# Point mutations in a minibinder against an Ekhidna TfoX domain protein

The target is a TfoX N-terminal domain-containing protein from Ekhidna: MWRKASEETLRLYSELLATVGLEQKGKNMPYTSMNGNMYSFVAKEGYVAIRLPEEEKQAFMDTYNAGPAISYGATMQGYVHVPEDVLKNTKELAAYMNKSHEFAKTLKPKPTKKK

The starting design is an 88-residue minibinder: NPDKVNEDLLEIVMELMRRGKATREEIYEMVAEFVKGYTKEELQDIIESIEALLRSFEENEENDPKYREVVRSLRVLIELLKRIKEEQ

The predicted pose of the binder on its target:
């Protein structure tokens, strides 16, 4: 089972998704997915991670003094760790979330198994 | 089940597989005890989230042994959770 993020983090993530018109999946691990490609989630450590194209990932990290998302000792390729204070800045973060969603649309679809 | 809040099932499975002493059936029994009391719907939610996570790790082309360990362990965990769900 995933460790729960704070109620504020979960609320802010839900508000972010609502602001950009995206559907939230997952009760244990909230996430977004497009054609089988995940592009944001709430990590077991309680932070929000967002997948971005390399140029936007670097811009995000430089702008907010942020780092890559790391899970189970491995860097999650393409994901940034969203600092808590940045999560509270919904308008600016919504722009990055839109870029993440548009990036996910360019990825090769991955069928989900029905079993 | 609040007694599972601070435990990470995938980390436990990864450790058991890394040590190499547990049989698949012993890992199954541990997983089954960990998710004891979960409904089919709750198991399906966990499986779908873990499958999404697996697909993200599989996308990496790096030869980092940690990616291979995570991917292998995620596949085993998904297999066992599906077996548990079907046996309900």
């Amino acid at each position: 089972m995933w460790r729960k993020a704070s109620e504020e983090t979960l609320r802010l993530y839900s508000e972010l998704l609502a602001t950009v018109g995206l559907e939230q999946k997952g009760k244990n691990m909230p996430y977004t997915s497009m054609n089988g490609n995940m592009y944001s989630f709430v990590a077991k450590e309680g932070y929000v991670a967002i997948r971005l194209p390399e140029e936007e990932k670097q811009a995000f990290m430089d702008t907010y003094n942020a780092g890559p998302a790391i899970s189970y000792g491995a860097t999650m390729q393409g994901y940034v760790h969203v600092p808590e204070d940045v999560l509270k800045n919904t308008k600016e973060l919504a722009a990055y979330m839109n870029k993440s969603h548009e990036f996910a649309k360019t990825l090769k679809p991955k069928p989900t198994k029905k079993k | 089940n609040p007694d599972k809040v601070n435990e990470d099932l995938l980390e436990i499975v990864m450790e058991l597989m890394r040590r190499g002493k547990a049989t698949r059936e012993e890992i199954y029994e541990m997983v089954a005890e960990f998710v004891k009391g979960y409904t089919k719907e709750e198991l399906q939610d966990i499986i779908e989230s873990i499958e999404a996570l697996l697909r993200s790790f599989e996308e990496n082309e790096e030869n980092d042994p940690k990616y291979r360990e995570v991917v292998r362990s995620l596949r085993v965990l998904i297999e066992l959770l599906k077996r548990i769900k079907e046996e309900q």

The site is mostly loops, with a few strand residues, and is rich in lysine. The binder's third helix runs past target residues G26 to M29, Y31, M38 and M76, and reaches R51 and K110. Its N-terminal loop and first helix gather around target K44 and Y72, while its fourth helix meets G73 to Q77.

Every structure and every effect on binding described here comes from computation rather than experiment. Each candidate is compared with the parent sequence, meaning the best design up to that point.

## A52D

Binder A52, on helix 3, sits against target Y31 and M38. A52D is predicted to impair binding severely. The aspartate still reaches Y31 but loses M38. The likely trouble is that a carboxylate must shed water to occupy a spot suited to a methyl group, and gains no charged partner in return.

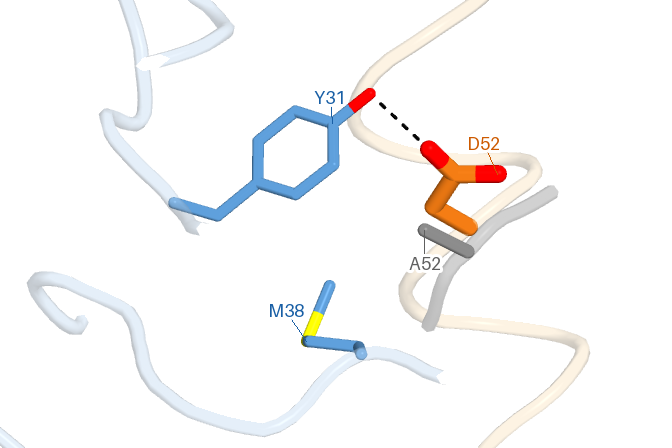
A52D beside target Y31 and M38, with the old side chain in gray, the new one in orange and target residues in blue. Each close-up shows one of several predicted models, with close polar atoms joined by dashes; the text counts only contacts that most of the models share.

## L53R

Next along the binder helix, L53 rests on target M76. Predicted affinity after L53R stands far below that of the parent sequence. The binder adopts a different pose, in which the arginine hydrogen-bonds to the backbone of target T112 and lies against the similarly charged K113. I read this as a hydrophobic site failing to accommodate a long, charged side chain.

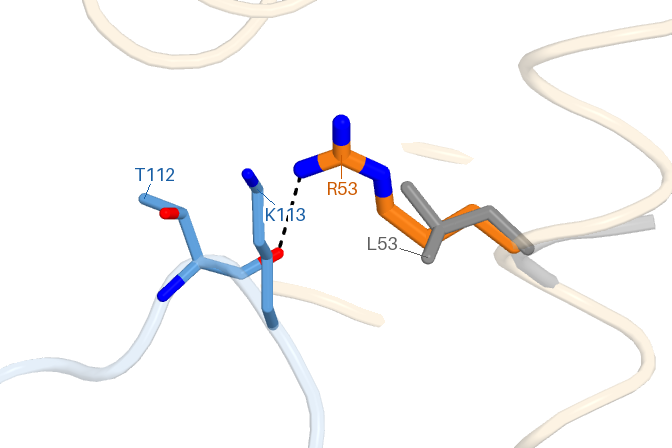
L53R with target T112 and K113, the old binder superimposed on the new pose.

## D8E

D8, in the binder's N-terminal loop, nestles against target K44 and Y72, making a salt bridge to the first and a hydrogen bond to the second. Modelled binding after D8E is much weaker. The glutamate loses both partners and only grazes target M1. Since the charge is unchanged, the extra methylene presumably carries the carboxylate out of position.

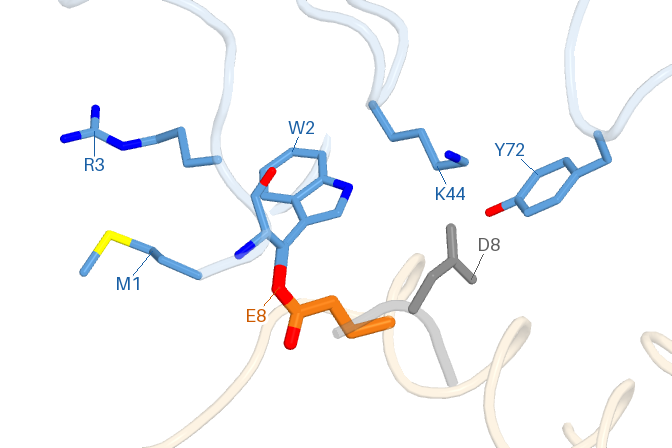
D8E among target M1, W2, R3, K44 and Y72.

## E25K

Binder E25, on helix 2, has no lasting contact with the target. E25K is expected to make essentially no difference to binding, and is not kept. The lysine finds no partner either, so the position is probably too remote for a charge reversal to matter.

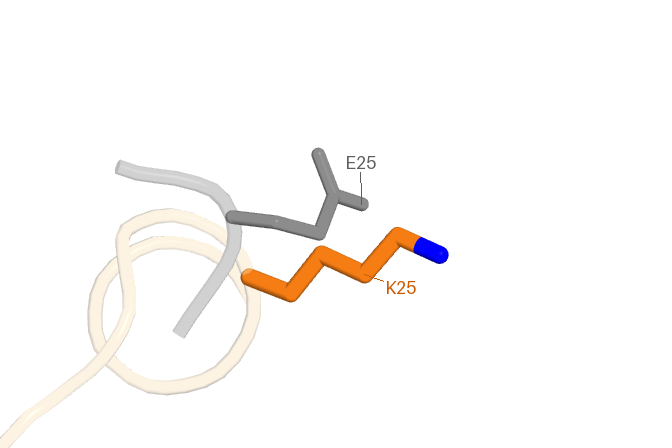
E25K, with no target residue near enough to show.

## Y38I

Y38 lies in a binder loop and just brushes target M1. With Y38I, predicted binding holds steady, and the parent sequence stays. Isoleucine brushes M1 too, and binder K66 gains a hydrogen bond to the backbone of target G73 without evident benefit. The aromatic ring appears dispensable.

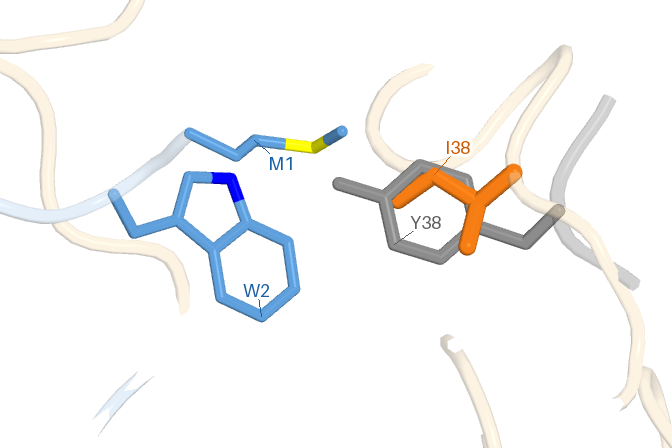
Y38I near target M1 and W2.

## E7D

E7, in the binder's N-terminal loop, makes only glancing contact with target M1. E7D is worth comparing with the acid swap next door, because it leaves computed binding about where it was. The aspartate skims target M1 and R3, while binder E11 settles against target K44 and binder S49 against target Y31. Length seems unimportant for an acid with no firm partner, and the mutation is set aside.

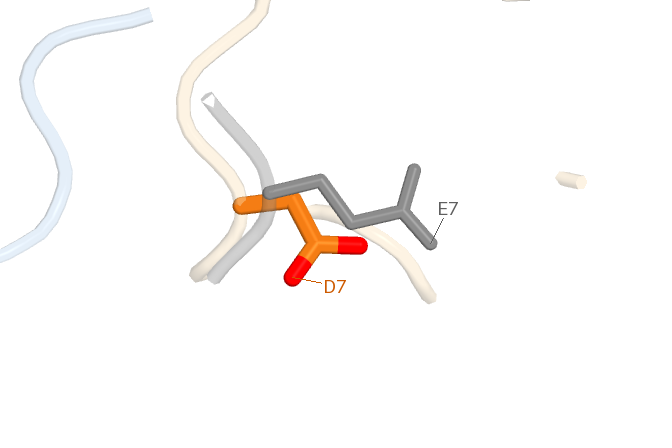
E7D, with no target residue within drawing distance.

## S49N

Binder S49, on helix 3, lies against target M29. Predicted affinity after S49N falls below that of the parent sequence. The asparagine keeps that contact and adds a hydrogen bond to the M29 backbone, so the contacts alone don't explain the loss. Perhaps the larger amide costs more to fit and desolvate than the bond repays.

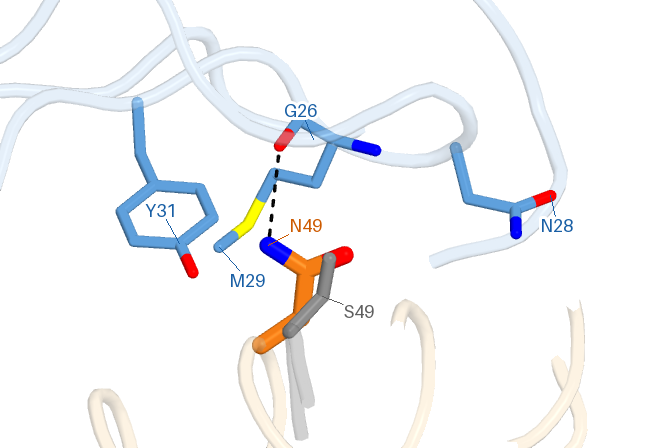
S49N alongside target G26, N28, M29 and Y31.

## V5D

V5, in the binder's N-terminal loop, grazes target R3. Binding after V5D is predicted to be stronger, and this candidate becomes the parent sequence. The aspartate has no persistent partner, although binder S49 now leans on target Y31. That contact also appears with E7D, to no advantage, so it is a poor explanation. An acid may simply suit the neighborhood of the target's basic N-terminus better than valine does.

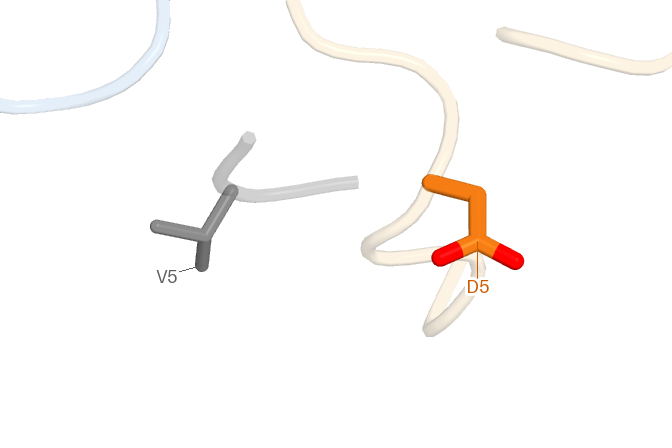
V5D, with the old binder overlaid on the new pose and no target residue close enough to draw.

## D45N

Binder D45, on helix 3, sits against target G26 and K27 and hydrogen-bonds to the backbone of K27 and N28. D45N is expected to impair binding. The asparagine retains only the packing on K27, and farther along the helix S49 loses target Y31 and A52 loses target M38. A carboxylate is a strong acceptor for backbone NH groups, and the neutral amide apparently cannot hold this loop in the same way.

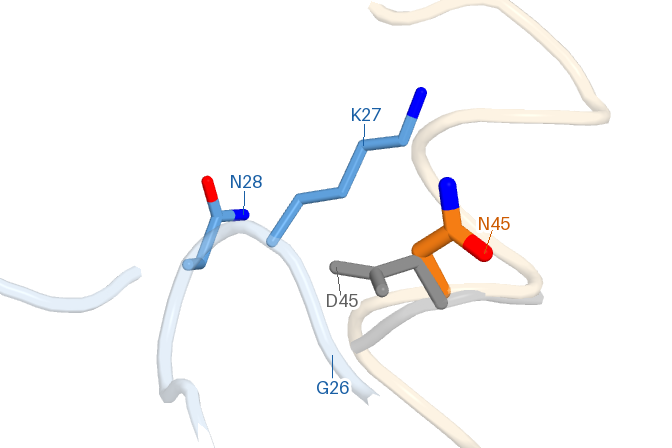
D45N at the target loop containing G26, K27 and N28.

## F57L

F57, on binder helix 3, spans target S71, A74 and M76. With F57L, modelled binding is about unchanged, so phenylalanine stays. Leucine touches only M76, which suggests that hydrophobic contact with the methionine is enough and the ring's wider reach adds little.

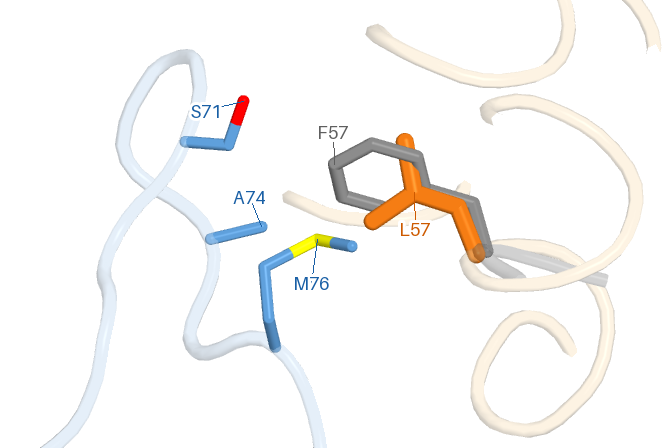
F57L facing target S71, A74 and M76.

## L10K

Binder L10, on helix 1, leans on target Y72. L10K weakens predicted binding. The lysine makes no stable contact, and binder D8 loses both its packing and its hydrogen bond with Y72. Meanwhile binder L9 shifts from target M1 to W2, and binder Y67 gains a hydrogen bond to target Q77, evidently without making up the loss. Leucine probably gives the Y72 ring a nonpolar seat that also positions it for D8.

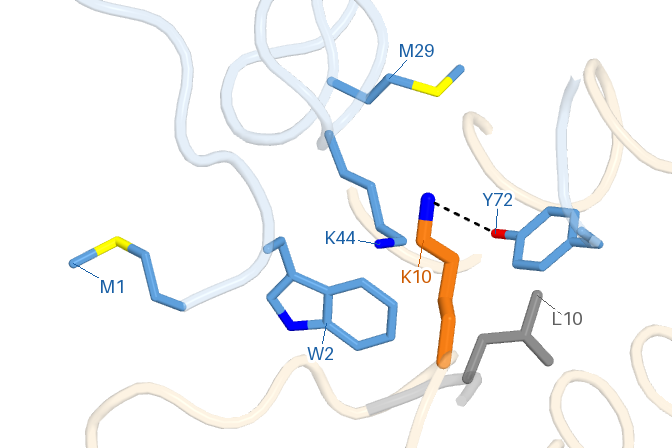
L10K with target Y72, K44, M29, M1 and W2.

## L9F

The neighboring binder residue, L9, contacts target M1. Computed affinity after L9F is lower than that of the parent sequence. The phenylalanine finds no steady partner, and target Y72 loses its hydrogen bond from binder D8 and its packing with E11. New contacts form between binder I46 and target W2, and between binder L53 and Y72. My inference is that the bulkier ring unsettles the start of helix 1, and with it the grip on Y72.

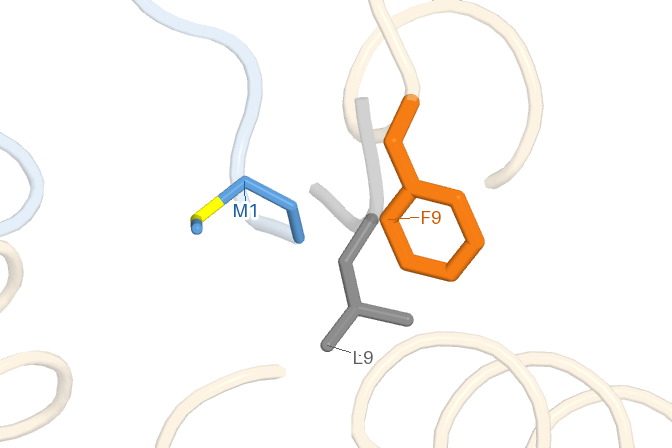
L9F near target M1.

## Y67A

Binder Y67, on helix 4, lies on target A74 and hydrogen-bonds to the backbone of T75. Predicted binding after Y67A is stronger, and the parent sequence now carries V5D+Y67A. The alanine scarcely reaches A74 and binder D8 gives up its packing against target K44, but binder L53 gains contacts with target M29 and F41. Removing a large side chain at the edge may let helix 3 seat better on this hydrophobic surface.

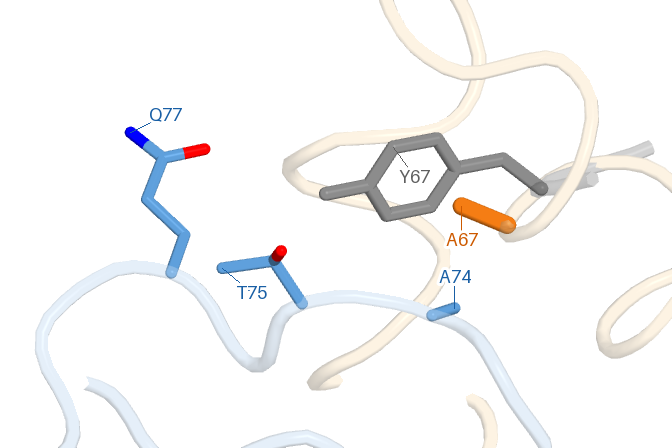
Y67A opposite target A74, T75 and Q77.

## N6Y

N6, in the binder's N-terminal loop, hydrogen-bonds through its backbone to target R3. N6Y probably makes no difference to modelled binding, and is not carried forward. The tyrosine has no lasting contact, binder L53 loses target W2, and binder D45 gains a hydrogen bond to target N28. Either these changes cancel or the bond to R3 contributes little.

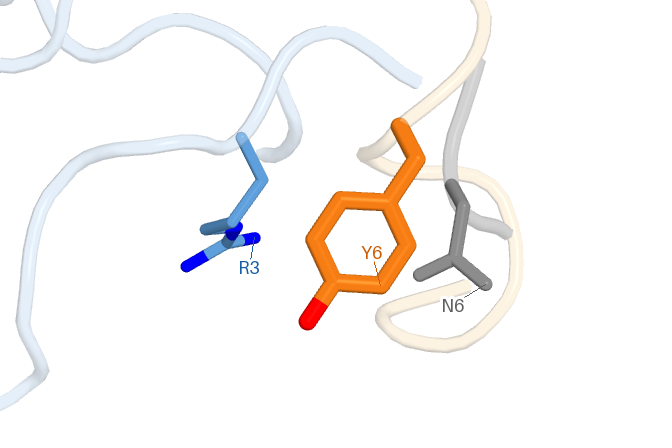
N6Y beside target R3.

## S49N again

In the current parent sequence, binder S49 still rests on target M29. With S49N, predicted binding weakens here as well. The asparagine again bonds to the M29 backbone, now without packing on that residue. Binder D45 gains a hydrogen bond to target N28, but I46 comes away from N28 and L53 from target F41. A loss in both backgrounds suggests that this part of helix 3 has room only for something small.

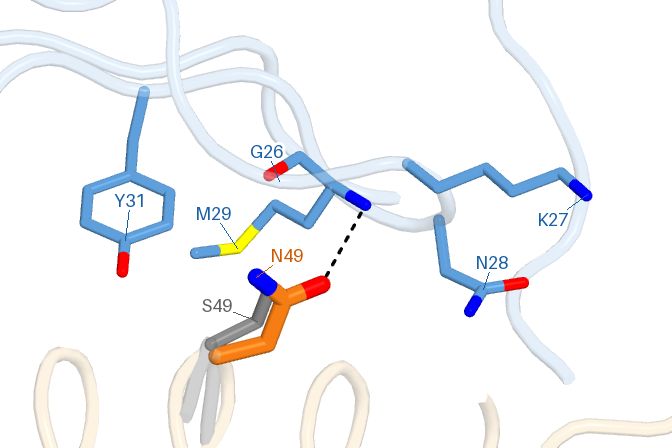
S49N with target G26 through M29 and Y31.

## E7M

Binder E7 now skims target M1 and R3 from its loop. E7M doesn't appreciably move predicted binding, so glutamate remains. The methionine makes no steady contact, while binder D8 regains its packing against target K44. Together with E7D, this implies that neither length nor charge matters much here.

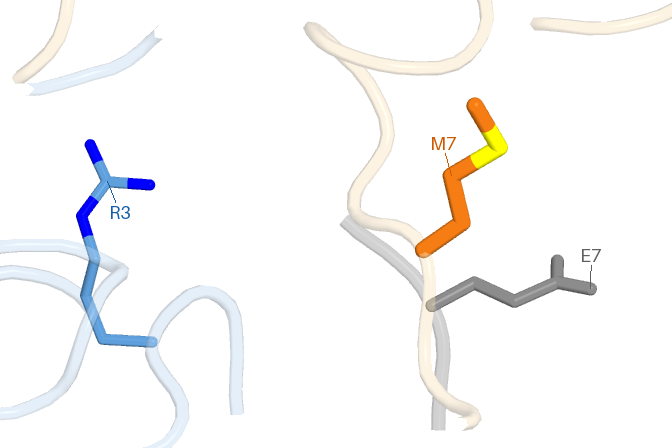
E7M near target R3.

## D8E again

Binder D8 now engages only target Y72, through packing and a hydrogen bond. Predicted affinity after D8E stands below that of the parent sequence. The glutamate leaves Y72 for target W2 and K44. Binder L53 also loses target F41, though D45 gains a hydrogen bond to target N28. The penalty is milder than before, perhaps because there is no salt bridge to forfeit, but both results point to aspartate having the reach that Y72 requires.

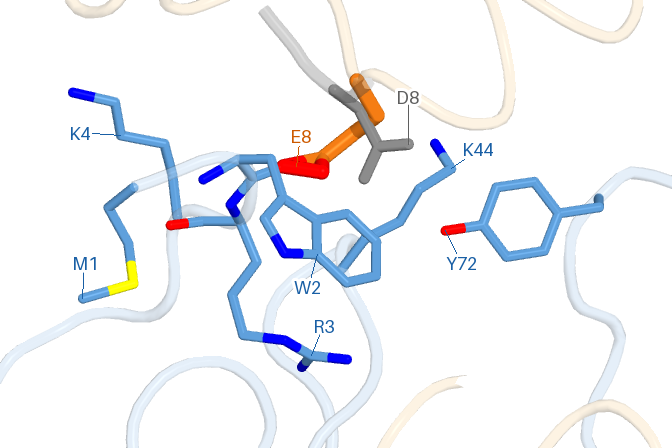
D8E with target M1 through K4, K44 and Y72.

## K4G

The binder's K4, in the N-terminal loop, has no regular partner on the target. Computed binding after K4G is about the same, and the parent sequence is retained. Glycine makes no stable contact either, so the lost charge and added flexibility seem to matter little.

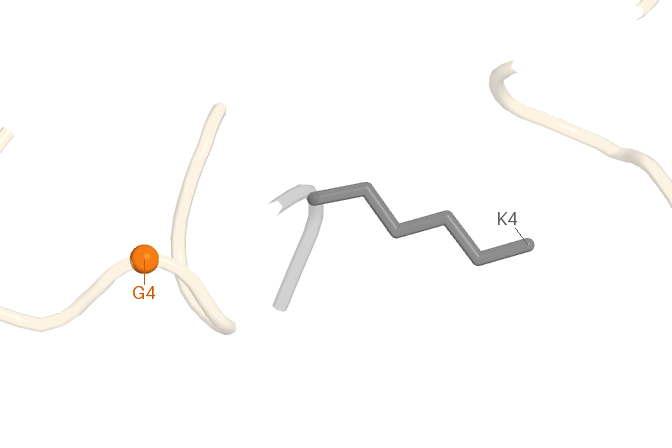
K4G, with the old binder laid over the new pose and no target residue near enough to appear.

## What this target wants from a binder

The best design overall is V5D+Y67A, predicted to bind far better than the starting design: NPDKDNEDLLEIVMELMRRGKATREEIYEMVAEFVKGYTKEELQDIIESIEALLRSFEENEENDPKAREVVRSLRVLIELLKRIKEEQ

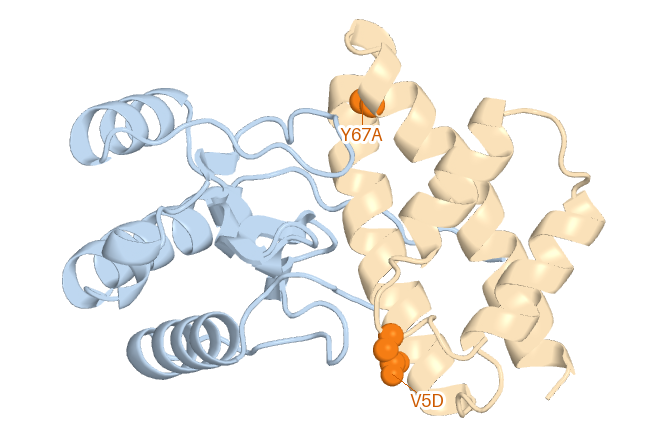
The whole final complex, with the target in pale blue, the binder in pale orange and the V5D+Y67A side chains as orange spheres.

The predictions favor a binder whose helix 3 fits closely against the target. That means a carboxylate at position 45 for the backbone of target K27 and N28, small side chains at 49 and 52 against target M29, Y31 and M38, and a hydrophobic one at 53 for target W2, M29 and F41. Either phenylalanine or leucine serves at 57, over target M76. Binder R55 bonds to target G36 and K110, and E59 forms salt bridges with target R51 and K110, but neither is varied, so their importance is untested.

The other anchor is target Y72. Here the models prefer aspartate at binder position 8 and leucine at 10, with leucine at 9 apparently supporting the arrangement. Every candidate that breaks the hydrogen bond between D8 and Y72 is predicted to bind less well. At the margins, aspartate is favored over valine at binder position 5 and alanine over tyrosine at 67, while positions 4, 6, 7, 25 and 38 tolerate the mutations tried.

The predictions argue against burying a charge at binder positions 10, 52 or 53, neutralizing D45, and enlarging residues 8, 9 or 49, even when the larger side chain offers a new hydrogen bond.